Substitutions in an antibody Fv modelled against Brain chitinase and chia

The target is Brain chitinase and chia from Eumetazoa, possibly a single domain of it: MKSFLRSVILLVTTVLMSNVSARNWREGDGGLVRWDFDCNFNRHDIQFMPSLPEQCGGVCIANRRCTHFTHSGGTCALKRNTGSSFREDSLSGHTCGFVLNRSGQPLP

The starting Fv, numbered sequentially along each chain, is: VH: DVHLQESGPGLVKPSQSLSLTCYVTGYSITNVEYLTWIRQFPGNKLEWMGYIASTGIIRYNPSLKNRISITRDTSKNQFFLKLNSVTAEDTASYYCAAEIWENDEWFSYWGQGTTLTVSS VL: QIVLTQSPAIMSASPGEKVTLTCSASSTLDSAVMYWYQQKPGSSPKLWIYSYDELASGVPARFSGSGSGTSYSLTISSLEAEDGASYFCHQFSPDLQTFGGGTKLEIK

A model of the two together, with the target as the first chain:
């Protein structure tokens, strides 16, 4: 019992530490968004909109289908992936983020 | 009602520059997501030339990048195309368009087009 | 560069028939980047379908859009005489946009 419990705690702690993104997500849009620099979500685009980088989170919020976003080159790429987690990549010149309390969370 | 109208010379000699104006009424171009130029060649093939976005960011078709300039004048509610060093291959109908996202819907308003002929 | 191929270049059908127009992409697209335009002789193209399956304002309900990946379609459930036109598929990318060669739909 104690050995199993310790092993479960260690595994859960390791999994939680492994599932916590190494990325230090920043708060945005009144606390509704988490975002970061040098960050890209691939695929699952539902719409492109012109915006400044700091506006893209708000554009995603306004589209109820949007779960996450990537901004680059003056374009806000709105994305939707409701049935699974999504993975970000490090990519210079891009910002990316996700809306809290919508389907899906980024993988660590 | 949103209305767009192209205006330009109709005929241009090889190696000269084409300049087109898009006159926009019924909507402020400052609120348009994409102010776009498209051309249609003989044989009906469409080619995207480029846009100026609501942010002021400009994108050009890479095939035209060294010859094309798109600008706008928000005080006149107009936007412009300049195409340098034209050849016979630039003979086409030229369209301006306004791409507007409003009420959770895309609207795309096009001018009637203006035919440009490049000939000696 | 994404190449869009529409075949056949000319299609004929009678009023009341179901018609399906196809558009093939040279590489996988997120379906939301696919648009369709209708063009009648002497007129400019008109946005017909956006984000692969959303009808533009004023488009009759007999039209529908579908597809994913590299294969997209515009369907007319019961052809009307007024539907005779050329139909172009269009791929939106912030850095480069492309059009298919079009399919001319002729009414018998």
């Amino acid at each position: 019992m104690k050995s199993f419990l310790r092993s479960v705690i260690l595994l859960v702690t390791t999994v939680l530490m492994s599932n916590v993104s190494a990325r230090n997500w920043r708060e945005g849009d009144g606390g509704l968004v988490r975002w970061d620099f040098d960050c890209n979500f691939n695929r699952h685009d539902i719409q492109f909109m012109p915006s400044l980088p700091e506006q893209c989170g708000g554009v995603c919020i306004a589209n109820r289908r949007c779960t996450h976003f990537t901004h680059s080159g003056g374009t806000c790429a709105l994305k939707r992936n409701t049935g699974s987690s999504f993975r970000e990549d490090s990519l210079s010149g891009h910002t990316c983020g996700f809306v809290l309390n919508r389907s899906g969370q980024p993988l660590p | 009602d949103v209305h767009l109208q192209e205006s330009g010379p109709g005929l241009v000699k090889p190696s000269q520059s084409l300049s087109l104006t898009c006159y926009v009424t019924g909507y402020s171009i400052t609120n348009v997501e994409y102010l776009t130029w498209i051309r249609q060649f003989p044989g009906n093939k469409l080619e995207w030339m480029g846009y100026i976005a609501s942010t002021g960011i400009i994108r050009y078709n890479p095939s035209l990048k060294n010859r094309i300039s798109i600008t706008r004048d928000t005080s006149k509610n107009q936007f412009f195309l300049k195409l340098n060093s034209v050849t016979a291959e630039d003979t086409a109908s030229y369209y301006c368009a306004a791409e507007i996202w409003e009420n959770d819907e895309w609207f795309s308003y096009w001018g009637q087009g203006t035919t440009l002929t490049v000939s000696s | 560069q994404i190449v869009l191929t529409q075949s056949p270049a000319i299609m004929s059908a009678s009023p009341g028939e179901k018609v399906t127009l196809t558009c093939s992409a040279s590489s996988t697209l997120d379906s939301a980047v696919m648009y369709w335009y209708q063009q009648k002789p002497g007129s400019s193209p008109k946005l017909w379908i956006y984000s692969y399956d959303e009808l533009a304002s004023g488009v009759p309900a007999r039209f529908s859009g579908s597809g994913s990946g590299t294969s997209y379609s515009l369907t007319i459930s019961s052809l009307e005489a007024e539907d005779g036109a050329s139909y172009f598929c269009h791929q939106f990318s912030p850095d480069l946009q492309t059009f298919g060669g079009g399919t001319k739909l002729e009414i018998k």

The site centres on the target strand from Ile46 to Pro50, flanked by loop residues Asp45 and Ser51, with Ala62 to Arg65 and Gly73 to Thr75 alongside. Initially, the heavy chain gathers around Met49 and Pro50, while the light chain covers Asp45, Ile46 and Phe48. Binder residues are marked heavy or light throughout, and each variant is compared with the template, the best design so far. All structures and outcomes come from computation, not from experiment.

1. Heavy Tyr34Thr (CDR-H1) with light Thr28Ala (CDR-L1) is predicted to bind far worse. Heavy Tyr34 rests on target Pro50, whereas light Thr28 has no stable contact. The variant cannot be placed reliably; losing the ring against proline is a plausible cause, though untested alone.

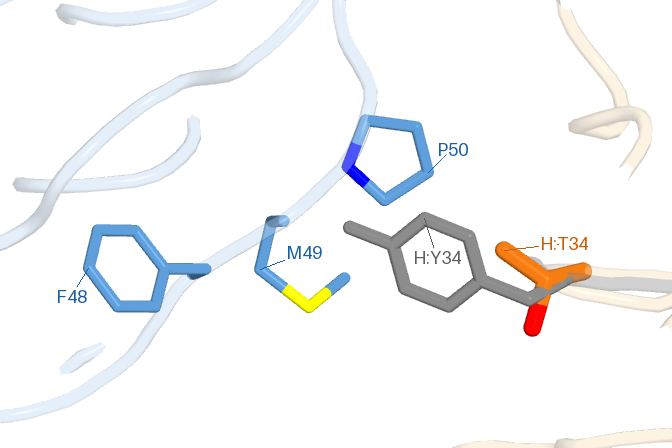
Heavy Tyr34Thr overlaid on the template's pose near target Phe48, Met49 and Pro50, with the old side chain gray, the new one orange and target residues blue. These views use one predicted model apiece and draw its polar contacts as dashes; some don't hold up in repeat predictions, and the text doesn't count them.

2. Heavy Glu33Gln (CDR-H1) with heavy Trp106Tyr (CDR-H3) is predicted to boost binding. Heavy Gln33 keeps the glutamate's packing against target Met49 and Pro50 without its charge, while the smaller heavy Tyr106 gives up the tryptophan's contact with Met49. These contacts do not explain the gain. Both substitutions enter the template.

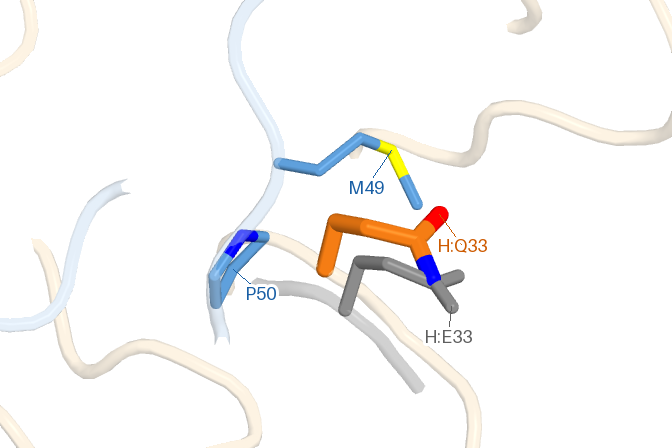
Heavy Glu33Gln beside target Met49 and Pro50.

3. Heavy Ile57Thr (CDR-H2) with light Ala32Gly (CDR-L1) leaves predicted binding about the same. Either residue at heavy 57 only grazes target Gly73 and Gly74. Light Ala32 lies against target Ile46, whereas glycine merely brushes Asp45 and Ile46, so the methyl group seems dispensable. The template stays.

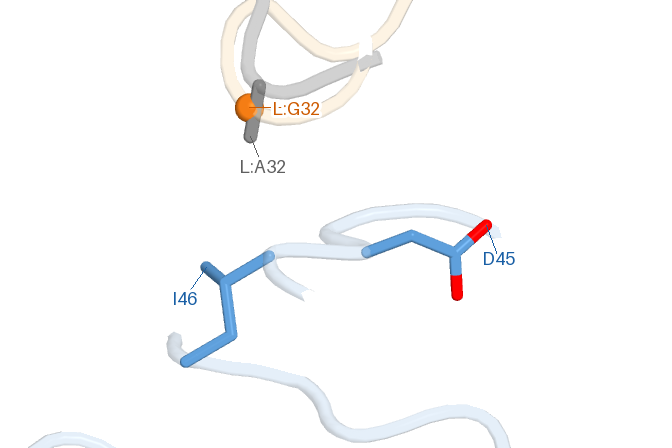
Light Ala32Gly beside target Asp45 and Ile46.

4. Light Ser51Asp (CDR-L2) is predicted to diminish binding sharply. The serine makes only glancing contact with target Ile46, yet the aspartate variant has no dependable pose. A carboxylate may be costly to bury beside this hydrophobic residue.

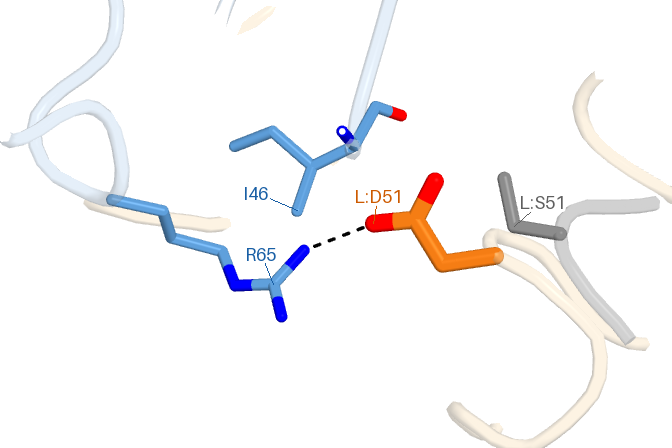
Light Ser51Asp with target Ile46 and Arg65.

5. Heavy Tyr34Arg with light Ser51Pro makes little difference to predicted binding. Heavy Arg34 retains the packing on target Pro50 and adds a hydrogen bond to the Phe48 backbone, while light Pro51 settles against Ile46. Elsewhere, heavy Trp101 and Asp104 engage target Asn63 and Arg64 respectively, but light Asp30 loses Arg43 and His44. Gains and losses may cancel, and neither substitution is kept.

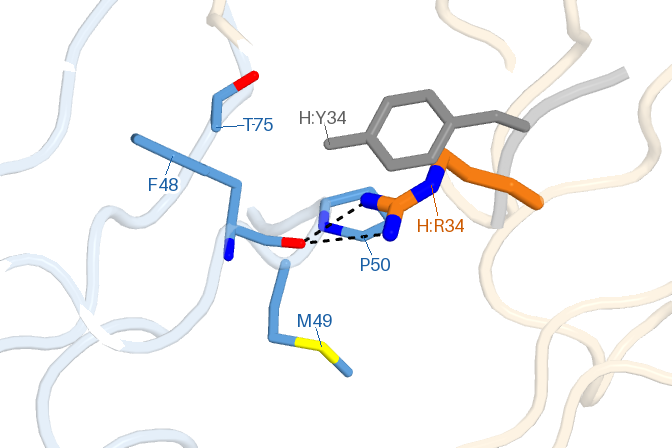
Heavy Tyr34Arg among target Phe48, Met49, Pro50 and Thr75.

6. With heavy Tyr34His and light Asp30Asn (CDR-L1), the Fv is predicted to bind much worse. In the template, heavy Tyr34 meets target Pro50, and light Asp30 lies along Arg43 to Asp45, hydrogen bonding to the His44 and Asp45 backbone. Asparagine would remove the like-charge pairing with Asp45, but no credible complex emerges, and either substitution could be responsible.

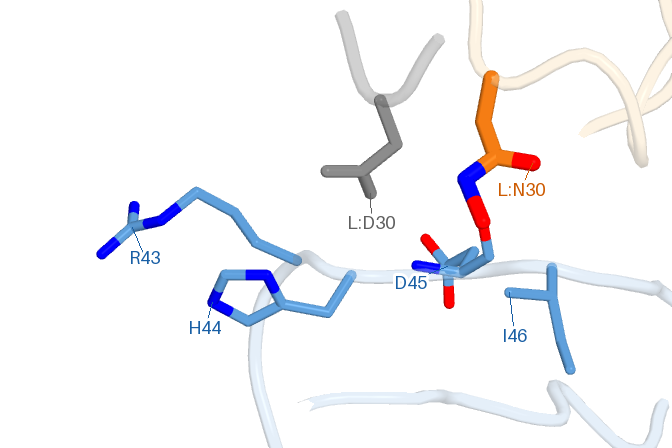
Light Asp30Asn beside target Arg43, His44, Asp45 and Ile46.

7. Heavy Thr55Ala with heavy Ile57Leu, both in CDR-H2, is predicted to bind worse. Heavy Leu57 sits more closely on target Gly73 and Gly74 than isoleucine does, but heavy Ala55 loses the threonine's contacts with Pro50 and Ser51. That loss may outweigh the added packing.

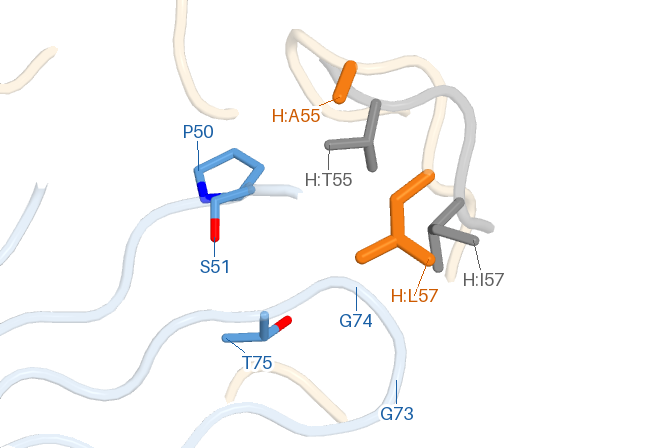
Heavy Thr55Ala and Ile57Leu with target Pro50, Ser51, Gly73, Gly74 and Thr75.

8. Heavy Ile57Leu with light Ser51Lys is predicted to diminish binding greatly. The original residues only skim the target, at Gly73 and Gly74 and at Ile46 respectively, and the variant has no trustworthy pose. Since leucine retains a pose in variant 7, suspicion falls on lysine, which, like aspartate, brings charge near Ile46.

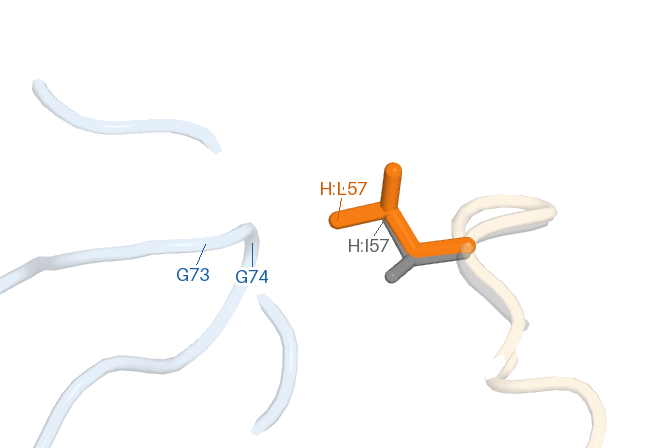
Heavy Ile57Leu overlaid on the template's pose beside target Gly73 and Gly74.

9. Heavy Ala53Lys (CDR-H2) with light Ala32Leu is predicted to bind far worse. The heavy alanine packs against target Pro50 and the light one against Ile46. The variant cannot be positioned with confidence, perhaps because one or both larger side chains crowd a close fit.

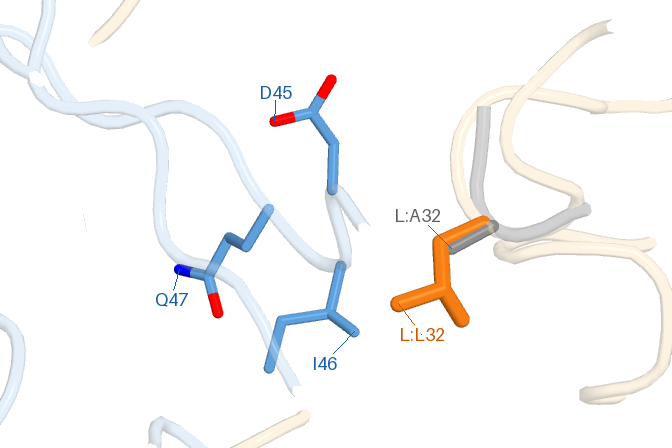
Light Ala32Leu overlaid on the template's pose near target Asp45, Ile46 and Gln47.

10. Heavy Tyr51Ile (CDR-H2) is predicted to diminish binding. Tyrosine just reaches target Thr75, and isoleucine makes no lasting contact. So marginal a contact hardly explains the decline; the ring may also support neighbouring binder residues.

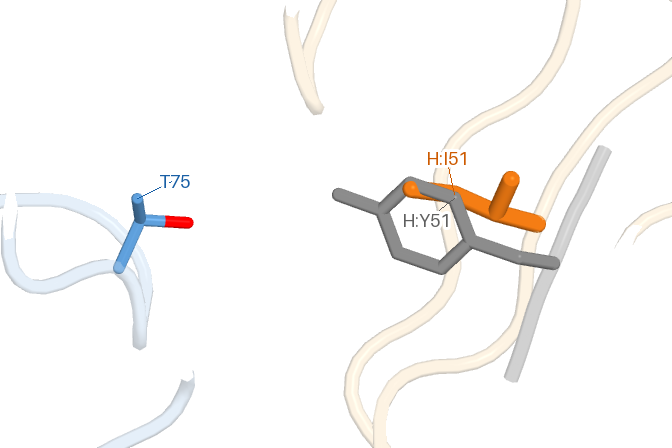
Heavy Tyr51Ile near target Thr75.

11. The variant combining heavy Gln33Asn and heavy Tyr106Trp is predicted to bind worse. The shorter heavy Asn33 keeps target Pro50 but loses Met49, while heavy Trp106 regains its original Met49 contact. Either the shortening or the restored tryptophan could account for the result.

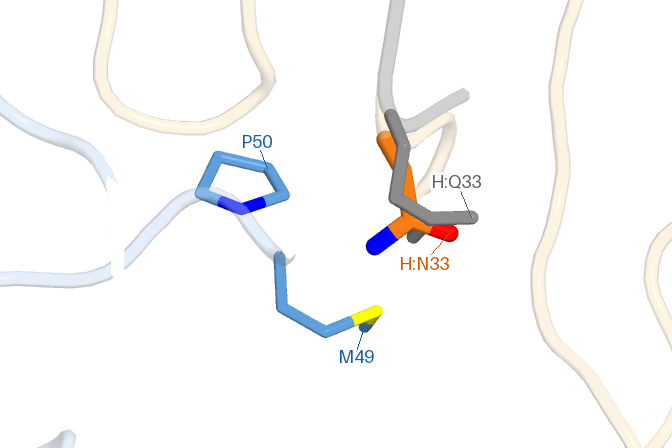
Heavy Gln33Asn beside target Met49 and Pro50.

12. Heavy Thr55Tyr with heavy Trp101His (CDR-H3) is predicted to bind much worse. Heavy Thr55 fits against target Pro50 and Ser51, and heavy Trp101 covers Gln47 and Met49. No reliable pose remains. Tyrosine may be too bulky or histidine too small and polar, but the effects cannot be separated.

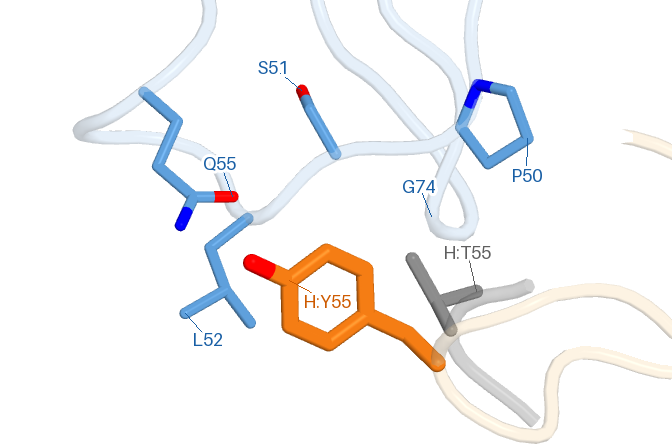
Heavy Thr55Tyr overlaid on the template's pose near target Pro50, Ser51, Leu52, Gln55 and Gly74.

13. Heavy Tyr34Trp is predicted to bind better. Where tyrosine packs only on target Pro50, the broader indole spans Phe48, Met49 and Pro50; heavy Arg59 also gains packing on Gly73. Fuller coverage of this hydrophobic stretch probably explains the gain, and the variant becomes the template.

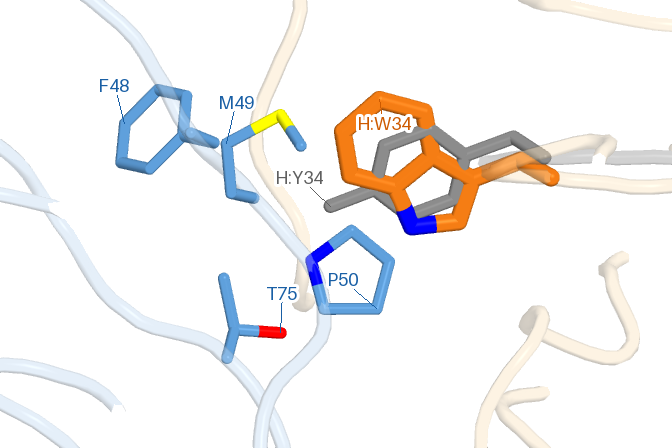
Heavy Tyr34Trp among target Phe48, Met49, Pro50 and Thr75.

14. Light Leu29Ala with light Ser31Asp, both in CDR-L1, is predicted to boost binding. Alanine drops the leucine's faint contact with target Arg43, and aspartate, replacing a serine with no stable contact, sits near the like-charged Asp45. Neither looks helpful locally. Elsewhere, heavy Trp101 gains target Asn63 and heavy Asp104 packs on Arg64 and bonds to its backbone, while heavy Arg59 loses Gly73 and light Asp30 loses Arg43. This shift may underlie the gain, although similar new contacts bring no net benefit in variant 5. Both substitutions are carried forward.

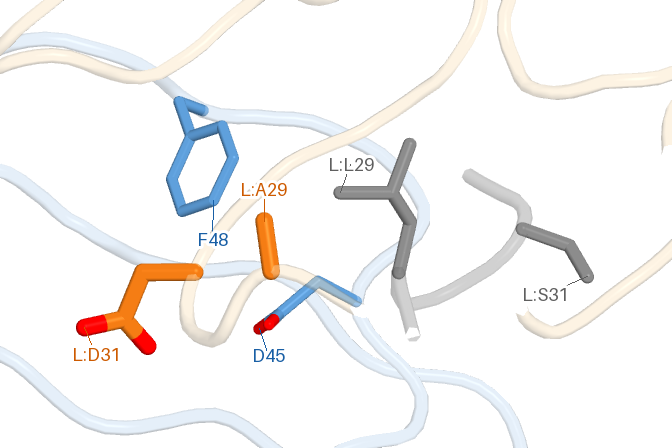
Light Ser31Asp and Leu29Ala with target Asp45 and Phe48, the previous binder overlaid on the new pose.

15. Heavy Gln33Glu leaves predicted binding essentially unchanged. Both residues pack against target Met49 and Pro50, so length seems to matter more than charge. This hints that heavy Tyr106 drives the gain in variant 2, though the background now differs. Glutamine stays.

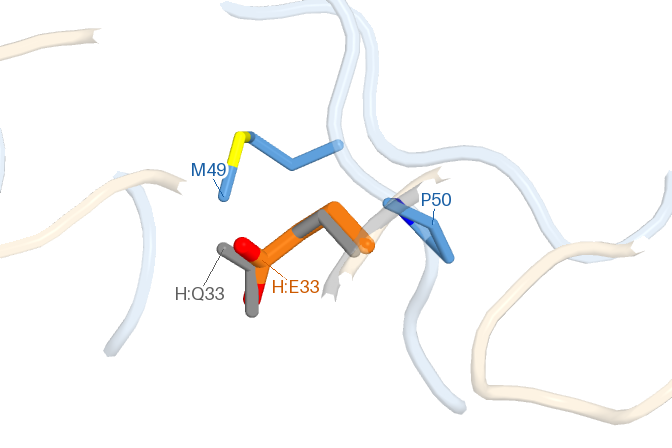
Heavy Gln33Glu beside target Met49 and Pro50.

16. Light Ala29Glu is predicted to bind about as well as the template. Neither side chain contacts the target consistently, which probably explains why the added charge is tolerated. Alanine is retained.

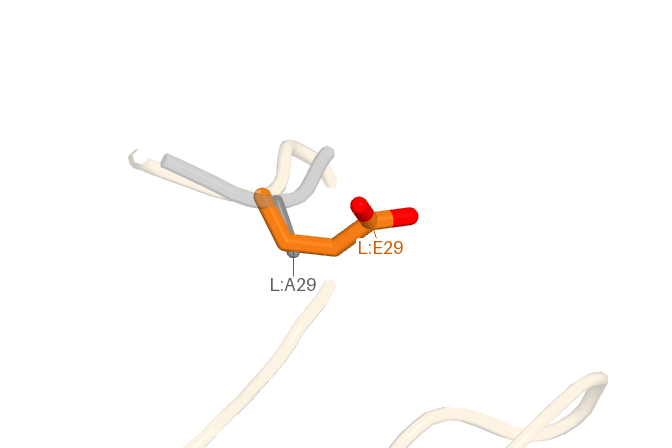
Light Ala29Glu, with no target residue close enough to draw.

17. Heavy Asp104Trp (CDR-H3) with light Pro94Ile (CDR-L3) is predicted to diminish binding. Heavy Trp104 still packs on target Arg64 but forfeits the aspartate's salt bridge and backbone hydrogen bond. Light Ile94 keeps the proline's contacts with Phe48 and Thr75, so the lost polar bonds are the likelier cause.

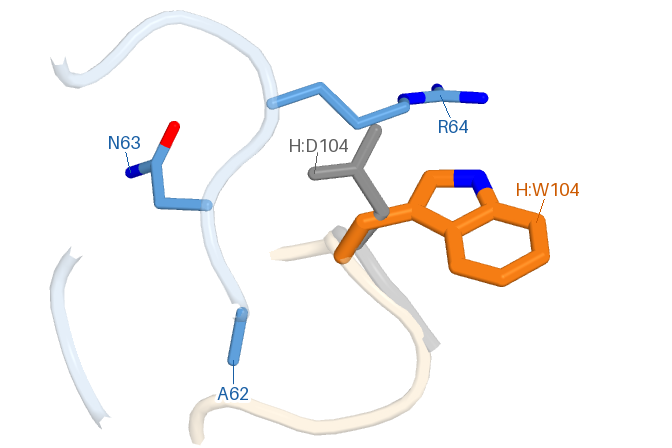
Heavy Asp104Trp beside target Ala62, Asn63 and Arg64.

The best design overall is variant 14, carrying heavy Glu33Gln, Tyr34Trp and Trp106Tyr with light Leu29Ala and Ser31Asp. Its interface is modelled with confidence, and it is predicted to bind far better than the starting Fv.

Its sequence is: VH: DVHLQESGPGLVKPSQSLSLTCYVTGYSITNVQWLTWIRQFPGNKLEWMGYIASTGIIRYNPSLKNRISITRDTSKNQFFLKLNSVTAEDTASYYCAAEIWENDEYFSYWGQGTTLTVSS VL: QIVLTQSPAIMSASPGEKVTLTCSASSTADDAVMYWYQQKPGSSPKLWIYSYDELASGVPARFSGSGSGTSYSLTISSLEAEDGASYFCHQFSPDLQTFGGGTKLEIK

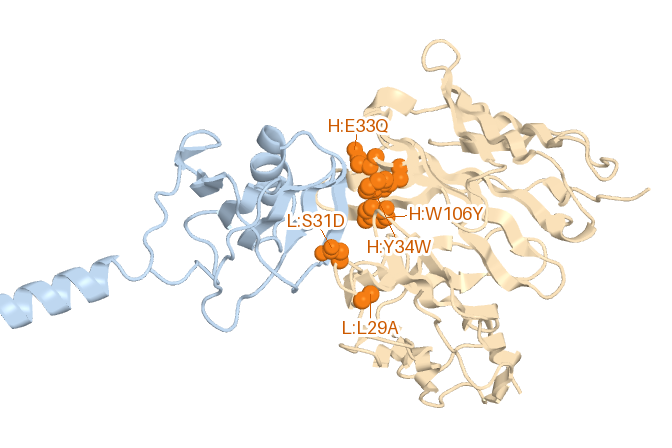
The final complex, with the target pale blue, the binder pale orange and side chains that differ from the start as orange spheres.

The predictions favor broad coverage of target Phe48, Met49 and Pro50. Heavy 34 does best as tryptophan, supported by glutamine or glutamate at heavy 33, small Ala53 and Thr55, and Trp101 over Met49 and Asn63. Heavy Tyr51 is worth keeping, as is heavy Tyr106, which finally rests on target Gln47. Light Val33, Phe92 and Pro94 complete the packing around Phe48.

Around this core, the models favor polar partners. Heavy Asp104 pairs with target Arg64, and light Asp53 and Glu54 with Arg65. Light Tyr35 and Ser51 hydrogen bond to Gln47, and light Ser51 and Tyr52 to the backbone of Ile46 and Asp45 respectively. Of these light positions, only 51 is varied.

The clearest thing to avoid is charge at light 51, especially aspartate. On the weaker evidence of paired substitutions, the predictions also disfavor threonine or histidine at heavy 34, bulk at heavy 53, heavy 55 or light 32, shorter side chains at heavy 33, 55 or 101, and loss of the acid at heavy 104.